Designing a minibinder against bacterial ClpS

The site on ClpS, the adapter protein of the ATP-dependent Clp protease, poses a mixed chemical problem. An acidic loop with exposed backbone lies beside helices bearing greasy side chains, so a binder has to cover nonpolar surface without stranding the polar groups around it.

Target sequence: MFNSDERLLMTAVAMPFWAGMTRPPGTEEDVEGDLSVRPADPELEEPPRYKVVLHNDDFTPMEFVVEVLQTFFYMDSEKAVQIMLAVHTQGKATCGIFTRDIAETKSHLVNEYARECQHPLLCDIDRAD

Starting minibinder, 84 residues: MSPREALISLFKDEEVVEEIYYRFKNGMTWRELSEFMRKFEKAFGMDDEEASELILLMYLEIYESEDPEEFAERMVERLEELAQ

The predicted pose of the binder on its target:
């Protein structure tokens, strides 16, 4: 079942509104140049998307993984446990898909938190295609 | 006895229920969870997905339970509701 945030995100990525090359010529004066709210232009390339991935290990407590998923990826308890179990059974699982900068930041924060708590949990990123 | 009936009977065994309850309350590492899941897989012929669904159910019901007896009652009720 999808949720509203995921639909809106995917729709926003697909919308052709970052295209507006109108030149107002310019100015508070009439216009527009930096201006217009721009849906994605069909001719503009979307930024690459990256998935944030957690990897299974033997020693991380299951409840720590649930906490990470809730804290950094805003999952409710049921979803967090589902993803934690998926990491365990499949060796790894995707926590979310983001632009590169956001995915790198989340991966770094998760790893930093895991090290502070002395758990070997590993989070990295991969291209989403 | 069907696999569902065997599973329900498991949650009527006080010693088993107490062991399960305190494993969750004390926390498990992923290795301990793997060993725990394998016990259900072997005992009831479950695959990883089915065992994962059972673990999820136990996790959710244990969070709502004050003691092993309440946990057992909740699990029996839920498993009986899933009868078809």
């Amino acid at each position: 079942m999808f949720n509203s945030d995921e639909r809106l995100l995917m729709t926003a990525v697909a919308m052709p509104f970052w295209a507006g090359m109108t030149r107002p010529p310019g100015t508070e004066e009439d216009v527009e140049g930096d201006l217009s709210v721009r849906p994605a232009d069909p001719e503009l390339e979307e930024p690459p998307r990256y998935k944030v991935v957690l990897h299974n290990d033997d020693f991380t407590p299951m409840e720590f993984v649930v906490e990470v998923l809730q804290t950094f990826f805003y999952m409710d308890s049921e979803k967090a446990v589902q993803i934690m179990l998926a990491v365990h059974t499949q060796g790894k699982a995707t926590c979310g898909i983001f632009t590169r900068d956001i995915a790198e930041t989340k991966s770094h924060l998760v790893n930093e938190y895991a090290r502070e708590c002395q758990h070997p949990l590993l989070c990295d990123i991969d291209r989403a295609d | 006895m069907s696999p569902r009936e065997a599973l329900i009977s498991l949650f009527k065994d006080e010693e088993v229920v107490e062991e399960i309850y305190y494993r969750f309350k004390n926390g498990m590492t992923w290795r301990e969870l793997s060993e725990f899941m394998r016990k259900f897989e072997k005992a009831f012929g479950m695959d990883d997905e089915e065992a994962s669904e059972l673990i999820l159910l136990m996790y959710l019901e244990i969070y709502e339970s004050e003691d092993p007896e309440e946990f057992a009652e909740r699990m029996v009720e839920r498993l009986e509701e899933l009868a078809q």

All structures and effects described here come from computer prediction, not measurement.

In the starting design, the binder's Met28, Trp30 and Arg31 form backbone hydrogen bonds with the target's Met62, Thr60 and Asp58, respectively. Trp30 reaches between the target's loop and helices, while the binder's fourth helix lies along target Glu78, Val81, Gln82 and Leu85. Each candidate alters the running best and is compared with it. Changes are always to the binder.

The first candidate changes Met28 to Pro, Thr29 to Asn and Tyr59 to Ile. The two loop residues touch target Met62 and Phe59, and Tyr59, in the fourth helix, touches target Met62 and Val81. Summary for the trio: a predicted setback. The replacements keep those partners and new contacts appear elsewhere, though binder Ser52 leaves target Leu85. The contacts offer no clear explanation.

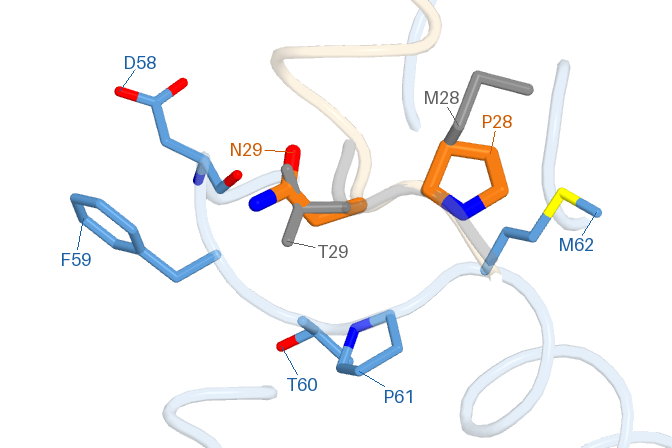
Thr29 to Asn and Met28 to Pro beside target Asp58 through Met62, with old side chains gray, new ones orange and target residues blue. Each close-up shows one of several predicted models, with close polar atoms joined by dashes; the text goes by what most predictions agree on, which may be fewer bonds.

The next candidate changes Arg23 to Gln, at a second-helix position with no lasting hold on ClpS. Predicted affinity class: essentially unaltered. Glutamine also stays clear of the target, so the charge here probably matters little. The starting design remains the running best.

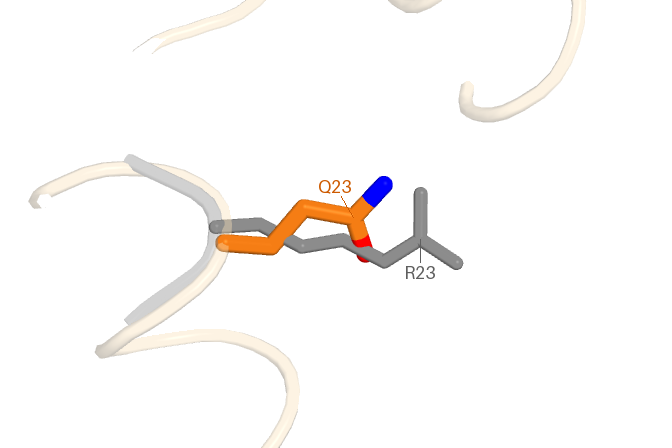
Arg23 to Gln, with the old binder laid onto the new pose and no target residue close enough to draw.

Ser52 to Thr alters a fourth-helix residue resting against target Leu85. The expected consequence is weakened binding. Threonine keeps that contact and binder Thr29 gains a hydrogen bond to the target's Asp58 backbone, but binder Leu33 loses target Met84. The extra methyl group may nudge the helices out of their fit.

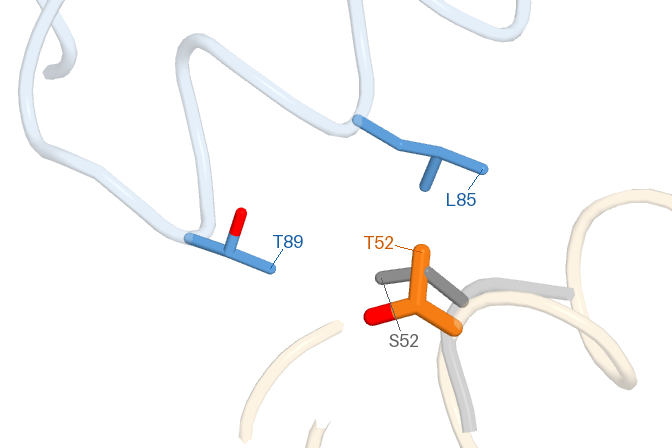
Ser52 to Thr beside target Leu85 and Thr89.

Ser9 to Arg and Leu10 to Phe come together in the first helix, where neither original residue engages ClpS. In summary, the pair is a predicted setback. Neither replacement engages it either, leaving the loss unexplained by contacts.

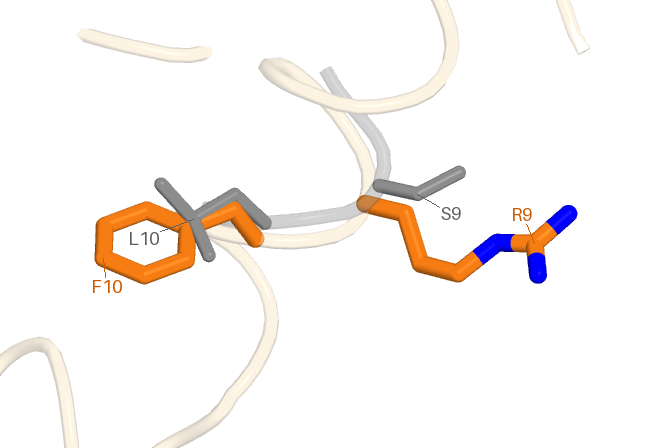
Ser9 to Arg and Leu10 to Phe, with no target residue near enough to show.

Another candidate pairs Leu10 to Phe with Trp30 to Phe. Leu10 is away from the interface, while Trp30, in the third helix, sits among target Asn56, Asp57, Thr60, Val65, Met84, Val87, His88 and Leu121. Predicted affinity class for the pair: improved. Phe30 keeps the backbone bond and most neighbors, trading target Asn56 and Leu121 for Asp58 and Met62. Binder Phe24 gains target Met62, and Leu33 moves from target Met84 to His88. The smaller ring may seat more comfortably, although its effect cannot be separated from that of Phe10. Both changes enter the running best.

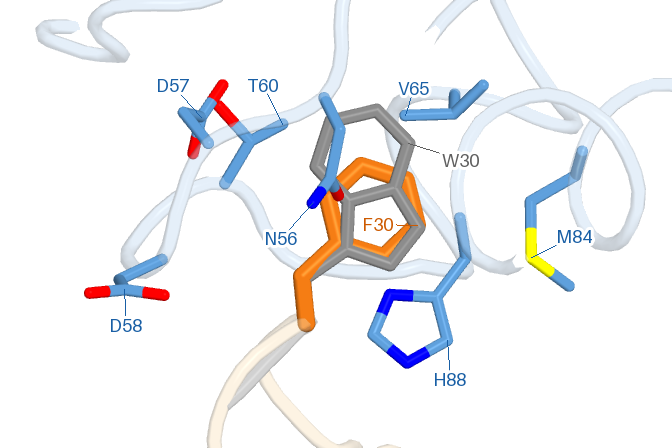
Trp30 to Phe among target Asn56, Asp57, Asp58, Thr60, Val65, Met84 and His88, with the old binder laid onto the new pose.

Ser9 to Arg is next combined with Lys25 to Arg. Ser9 has no target partner, and Lys25, in the second helix, only grazes target Met1. The predicted consequence is weakened binding. Neither arginine holds on to ClpS, and the binder shifts position. Both candidates carrying Arg9 fare worse, but neither tests it alone.

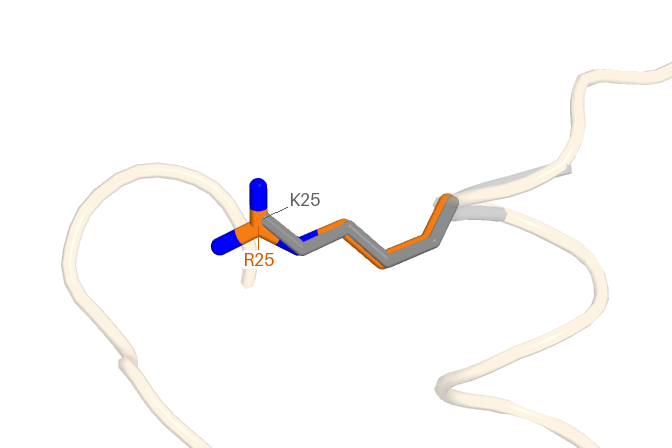
Lys25 to Arg, with the old binder laid onto the new pose and no target residue in range.

Asn26 to Arg and Gly27 to Glu alter the end of the second helix and the following loop, which brush target Met1 and Glu63, respectively. Summary for these changes: a large predicted setback. Arg26 skims target Glu63, Glu27 meets target Pro61, and binder Phe24 loses target Met62. The turn may need glycine's flexibility, or an added carboxylate may be unwelcome near this acidic surface.

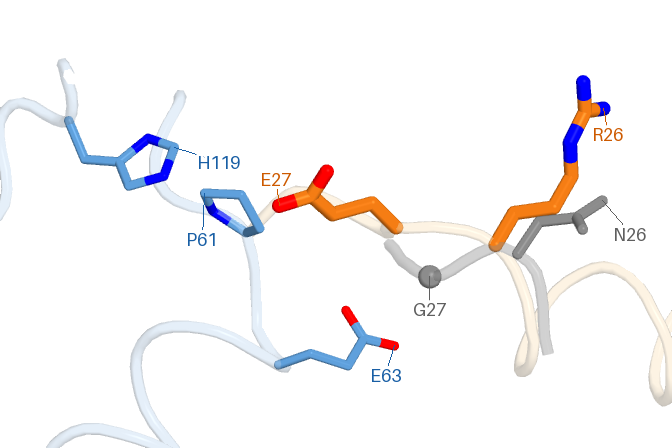
Gly27 to Glu and Asn26 to Arg near target Pro61, Glu63 and His119, with the old binder laid onto the new pose.

Phe24 to Pro and Tyr59 to Phe change two rings that touch target Met62, with Tyr59 also reaching target Glu63, Val66 and Val81. Predicted affinity is severely compromised. The binder can no longer be placed reliably. Proline plausibly disrupts the second helix, though the loss of the tyrosine hydroxyl may contribute.

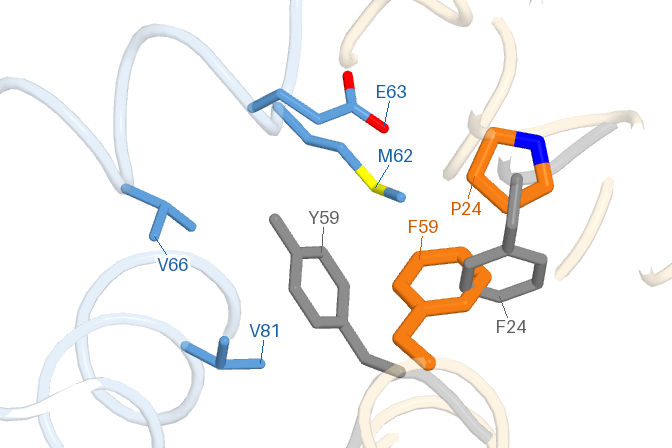
Tyr59 to Phe and Phe24 to Pro, laid onto the earlier pose beside target Met62, Glu63, Val66 and Val81.

Arg31 to Ala shortens a third-helix residue that touches target Asp58 and Phe59 and forms a salt bridge with Asp58. The expected consequence is weakened binding. Alanine retains the backbone bond and some contact with Asp58, but loses the bridge and Phe59. This lone change suggests that arginine's reach, charge or both help at the acidic loop.

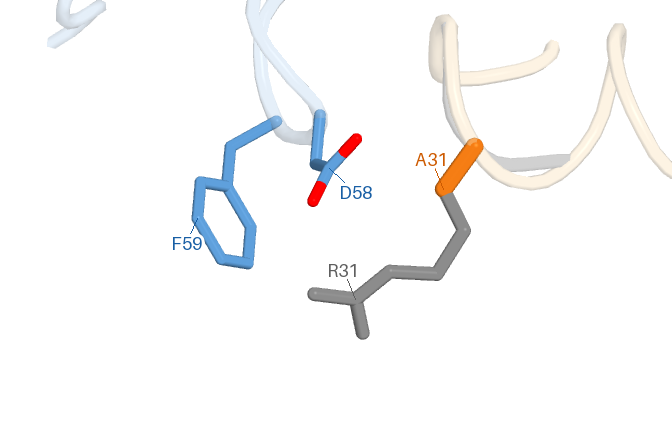
Arg31 to Ala beside target Asp58 and Phe59.

The next candidate changes Met28 to Ala, Leu33 to Glu and Tyr59 to Phe. All three originals touch target Met62. Met28 also bonds through its backbone to target Met62 and Glu63, and Leu33 meets target His88. The summary is a major predicted setback. No dependable binding arrangement emerges. Thinning the cover over a methionine while placing a charge beside it is a likely cause, but no single change can be blamed.

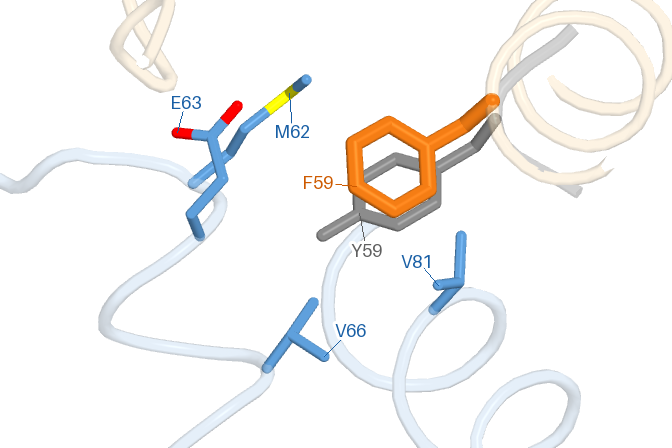
Tyr59 to Phe, laid onto the earlier pose near target Met62, Glu63, Val66 and Val81.

Met28 to Glu comes with Leu56 to Ile and Leu60 to Ile. Met28 covers target Met62. In the fourth helix, Leu56 lies against target Glu78, Val81 and Gln82, and Leu60 against Glu78. Predicted affinity class: heavily compromised. The binder's placement becomes uncertain. Glutamate is a poor chemical partner for methionine, and isoleucines, which branch close to the backbone, may fit the helix less well.

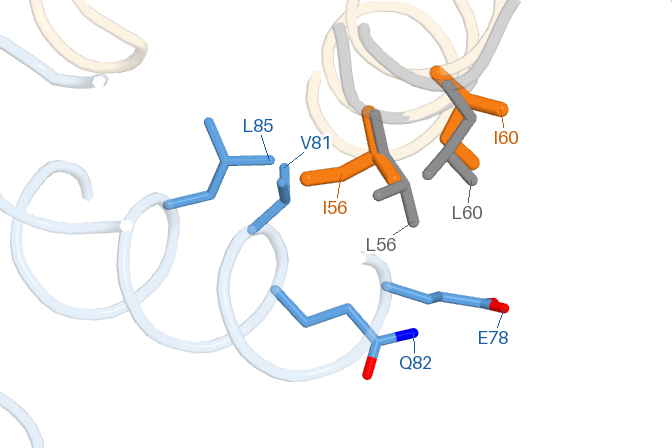
Leu56 to Ile and Leu60 to Ile, laid onto the earlier pose along target Glu78, Val81, Gln82 and Leu85.

Lys25 to Arg, Phe30 to Leu and Ser52 to Val form another candidate. Phe30 fills the pocket between the target's loop and helices, while Lys25 grazes target Met1 and Ser52 now only skims target Leu85 and Thr89. The modelled consequence is greatly weakened binding. Leu30 keeps the backbone bond but loses target Asp58, Val87 and His88. Val52 meets target Leu85, and Arg25 has no partner. Leucine probably underfills the pocket, although valine shares the branching of the unfavorable Thr52 and may add to the loss.

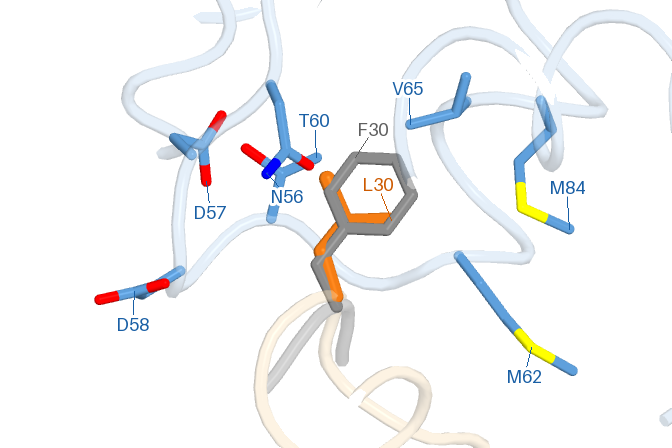
Phe30 to Leu among target Asn56, Asp57, Asp58, Thr60, Met62, Val65 and Met84.

Thr29 to Trp and Arg31 to Tyr alter the residues flanking Phe30. Both originals touch target Phe59. Thr29 hydrogen-bonds to the target's Asp58 backbone, and Arg31 bridges to its side chain. Summary for the pair: a large predicted setback. The prediction yields no trustworthy complex. The two rings may crowd the target's loop while giving up polar interactions suited to it.

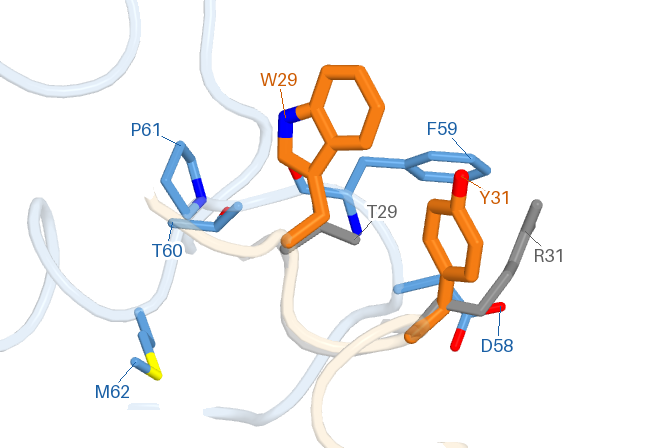
Thr29 to Trp and Arg31 to Tyr, laid onto the earlier pose along target Asp58 through Met62.

Gly27 to Asp, Thr29 to Ile and Phe30 to Tyr change the glycine near target Glu63, the threonine bonded to target Asp58 and the ring in the pocket. Expected affinity is sharply compromised. The binder finds no convincing position. An acid in the turn, a lost threonine hydroxyl and a new hydroxyl in a largely greasy pocket are all possible causes.

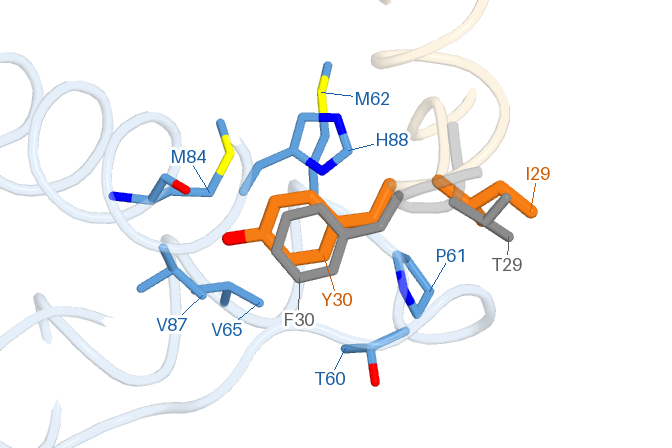
Phe30 to Tyr and Thr29 to Ile, laid onto the earlier pose near target Thr60, Met62, Val65, Met84, Val87 and His88.

Arg4 to Ile and Ala6 to Arg, in the first helix, accompany Tyr63 to His in the fourth. None of the originals keeps in contact with ClpS. The predicted consequence is strengthened binding. Ile4 and Arg6 stay clear, and binder His63 just reaches target Glu63. Binder Tyr59 gains a hydrogen bond to that glutamate as Met28 loses its own, and Ser52 settles against target Leu85. A slight reseating of the fourth helix could explain the gain, with no one change clearly responsible. All three join the running best.

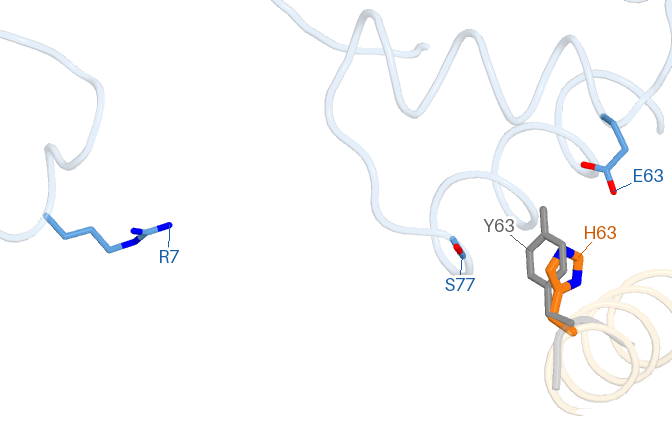
Tyr63 to His with target Arg7, Glu63 and Ser77.

Arg31 to Met is paired with Ser52 to Arg. In the running best, Arg31 touches target Asp58 and bonds to its backbone, while Ser52 touches target Leu85. In summary, this is a large predicted setback. Met31 keeps those contacts, and Arg52 reaches target Thr89 as well as Leu85, so lost contacts do not explain it. Removing a positive charge from the acidic loop and forcing a long, charged residue against leucine may both be costly.

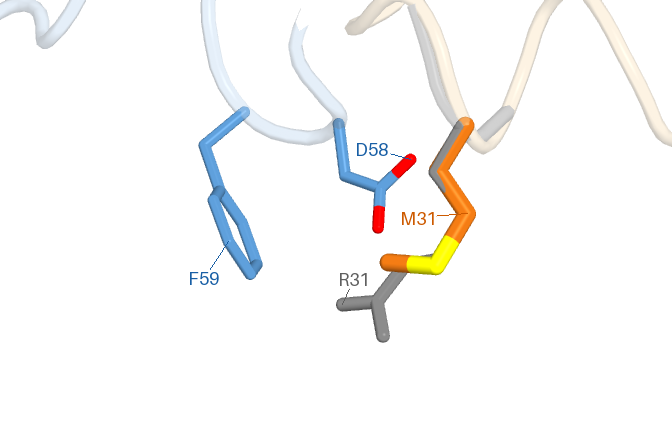
Arg31 to Met beside target Asp58 and Phe59.

Ser34 to Gly trims a third-helix residue that makes a backbone hydrogen bond with target His88. Predicted affinity class: improved. Gly34 only brushes the histidine, but binder Leu33 regains target Met84, Asp48 meets target Thr89, and Thr29 again bonds to the target's Asp58 backbone. Removing the side chain may let the surfaces settle closer, outweighing the lost bond. The change is carried forward.

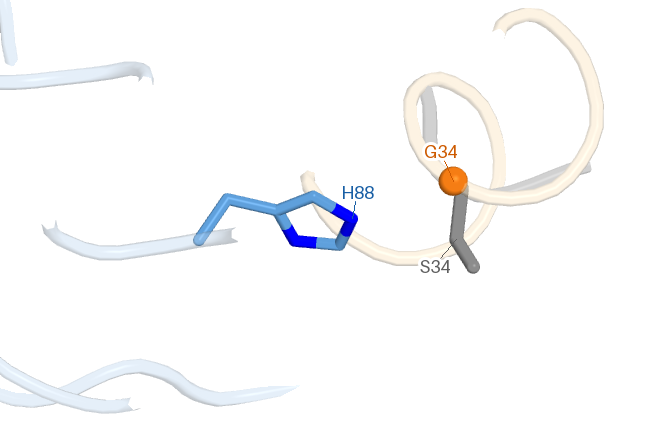
Ser34 to Gly beside target His88.

The overall best design carries Arg4 to Ile, Ala6 to Arg, Leu10 to Phe, Trp30 to Phe, Ser34 to Gly and Tyr63 to His. It is predicted to bind far better than the starting design, with a confidently modelled interface.

Final sequence: MSPIERLISFFKDEEVVEEIYYRFKNGMTFRELGEFMRKFEKAFGMDDEEASELILLMYLEIHESEDPEEFAERMVERLEELAQ

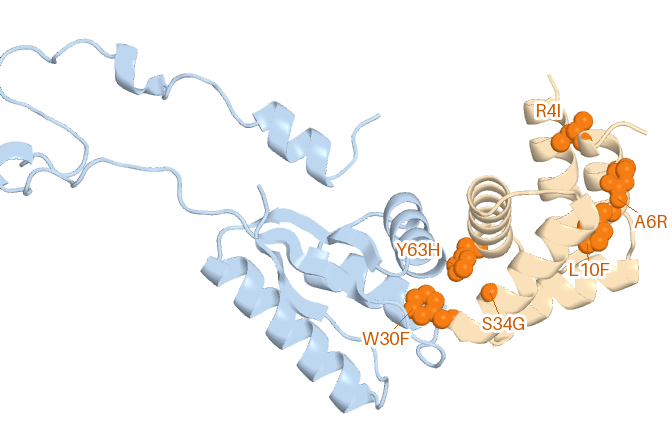
The final complex, with the target pale blue, the binder pale orange and side chains that differ from the start as orange spheres.

The predictions favor a binder whose positions 28, 30 and 31 pair their backbone with target Met62, Thr60 and Asp58. At position 30 they favor phenylalanine, set against target Val65, Met84, Val87 and His88. On either side, Thr29 offers a small hydrogen-bonding side chain and Arg31 a long, positive one for the acidic loop.

Binder Phe24, Met28, Leu33 and Tyr59 give target Met62 a nonpolar cover, with the tyrosine also bonding to target Glu63. Ile55, Leu56 and Leu60 supply aliphatic contacts along the target helix from Glu78 to Leu85. Small residues are favored at binder positions 34 and 52: glycine facing target His88 and serine facing target Leu85.

The predictions disfavor enlarging Ser52 or removing Arg31, each seen in a lone change. With less certainty, because they come only in combinations, they also disfavor acids at binder positions 27, 28 and 33, proline at 24, leucine or tyrosine at 30, and bulky rings at 29 and 31.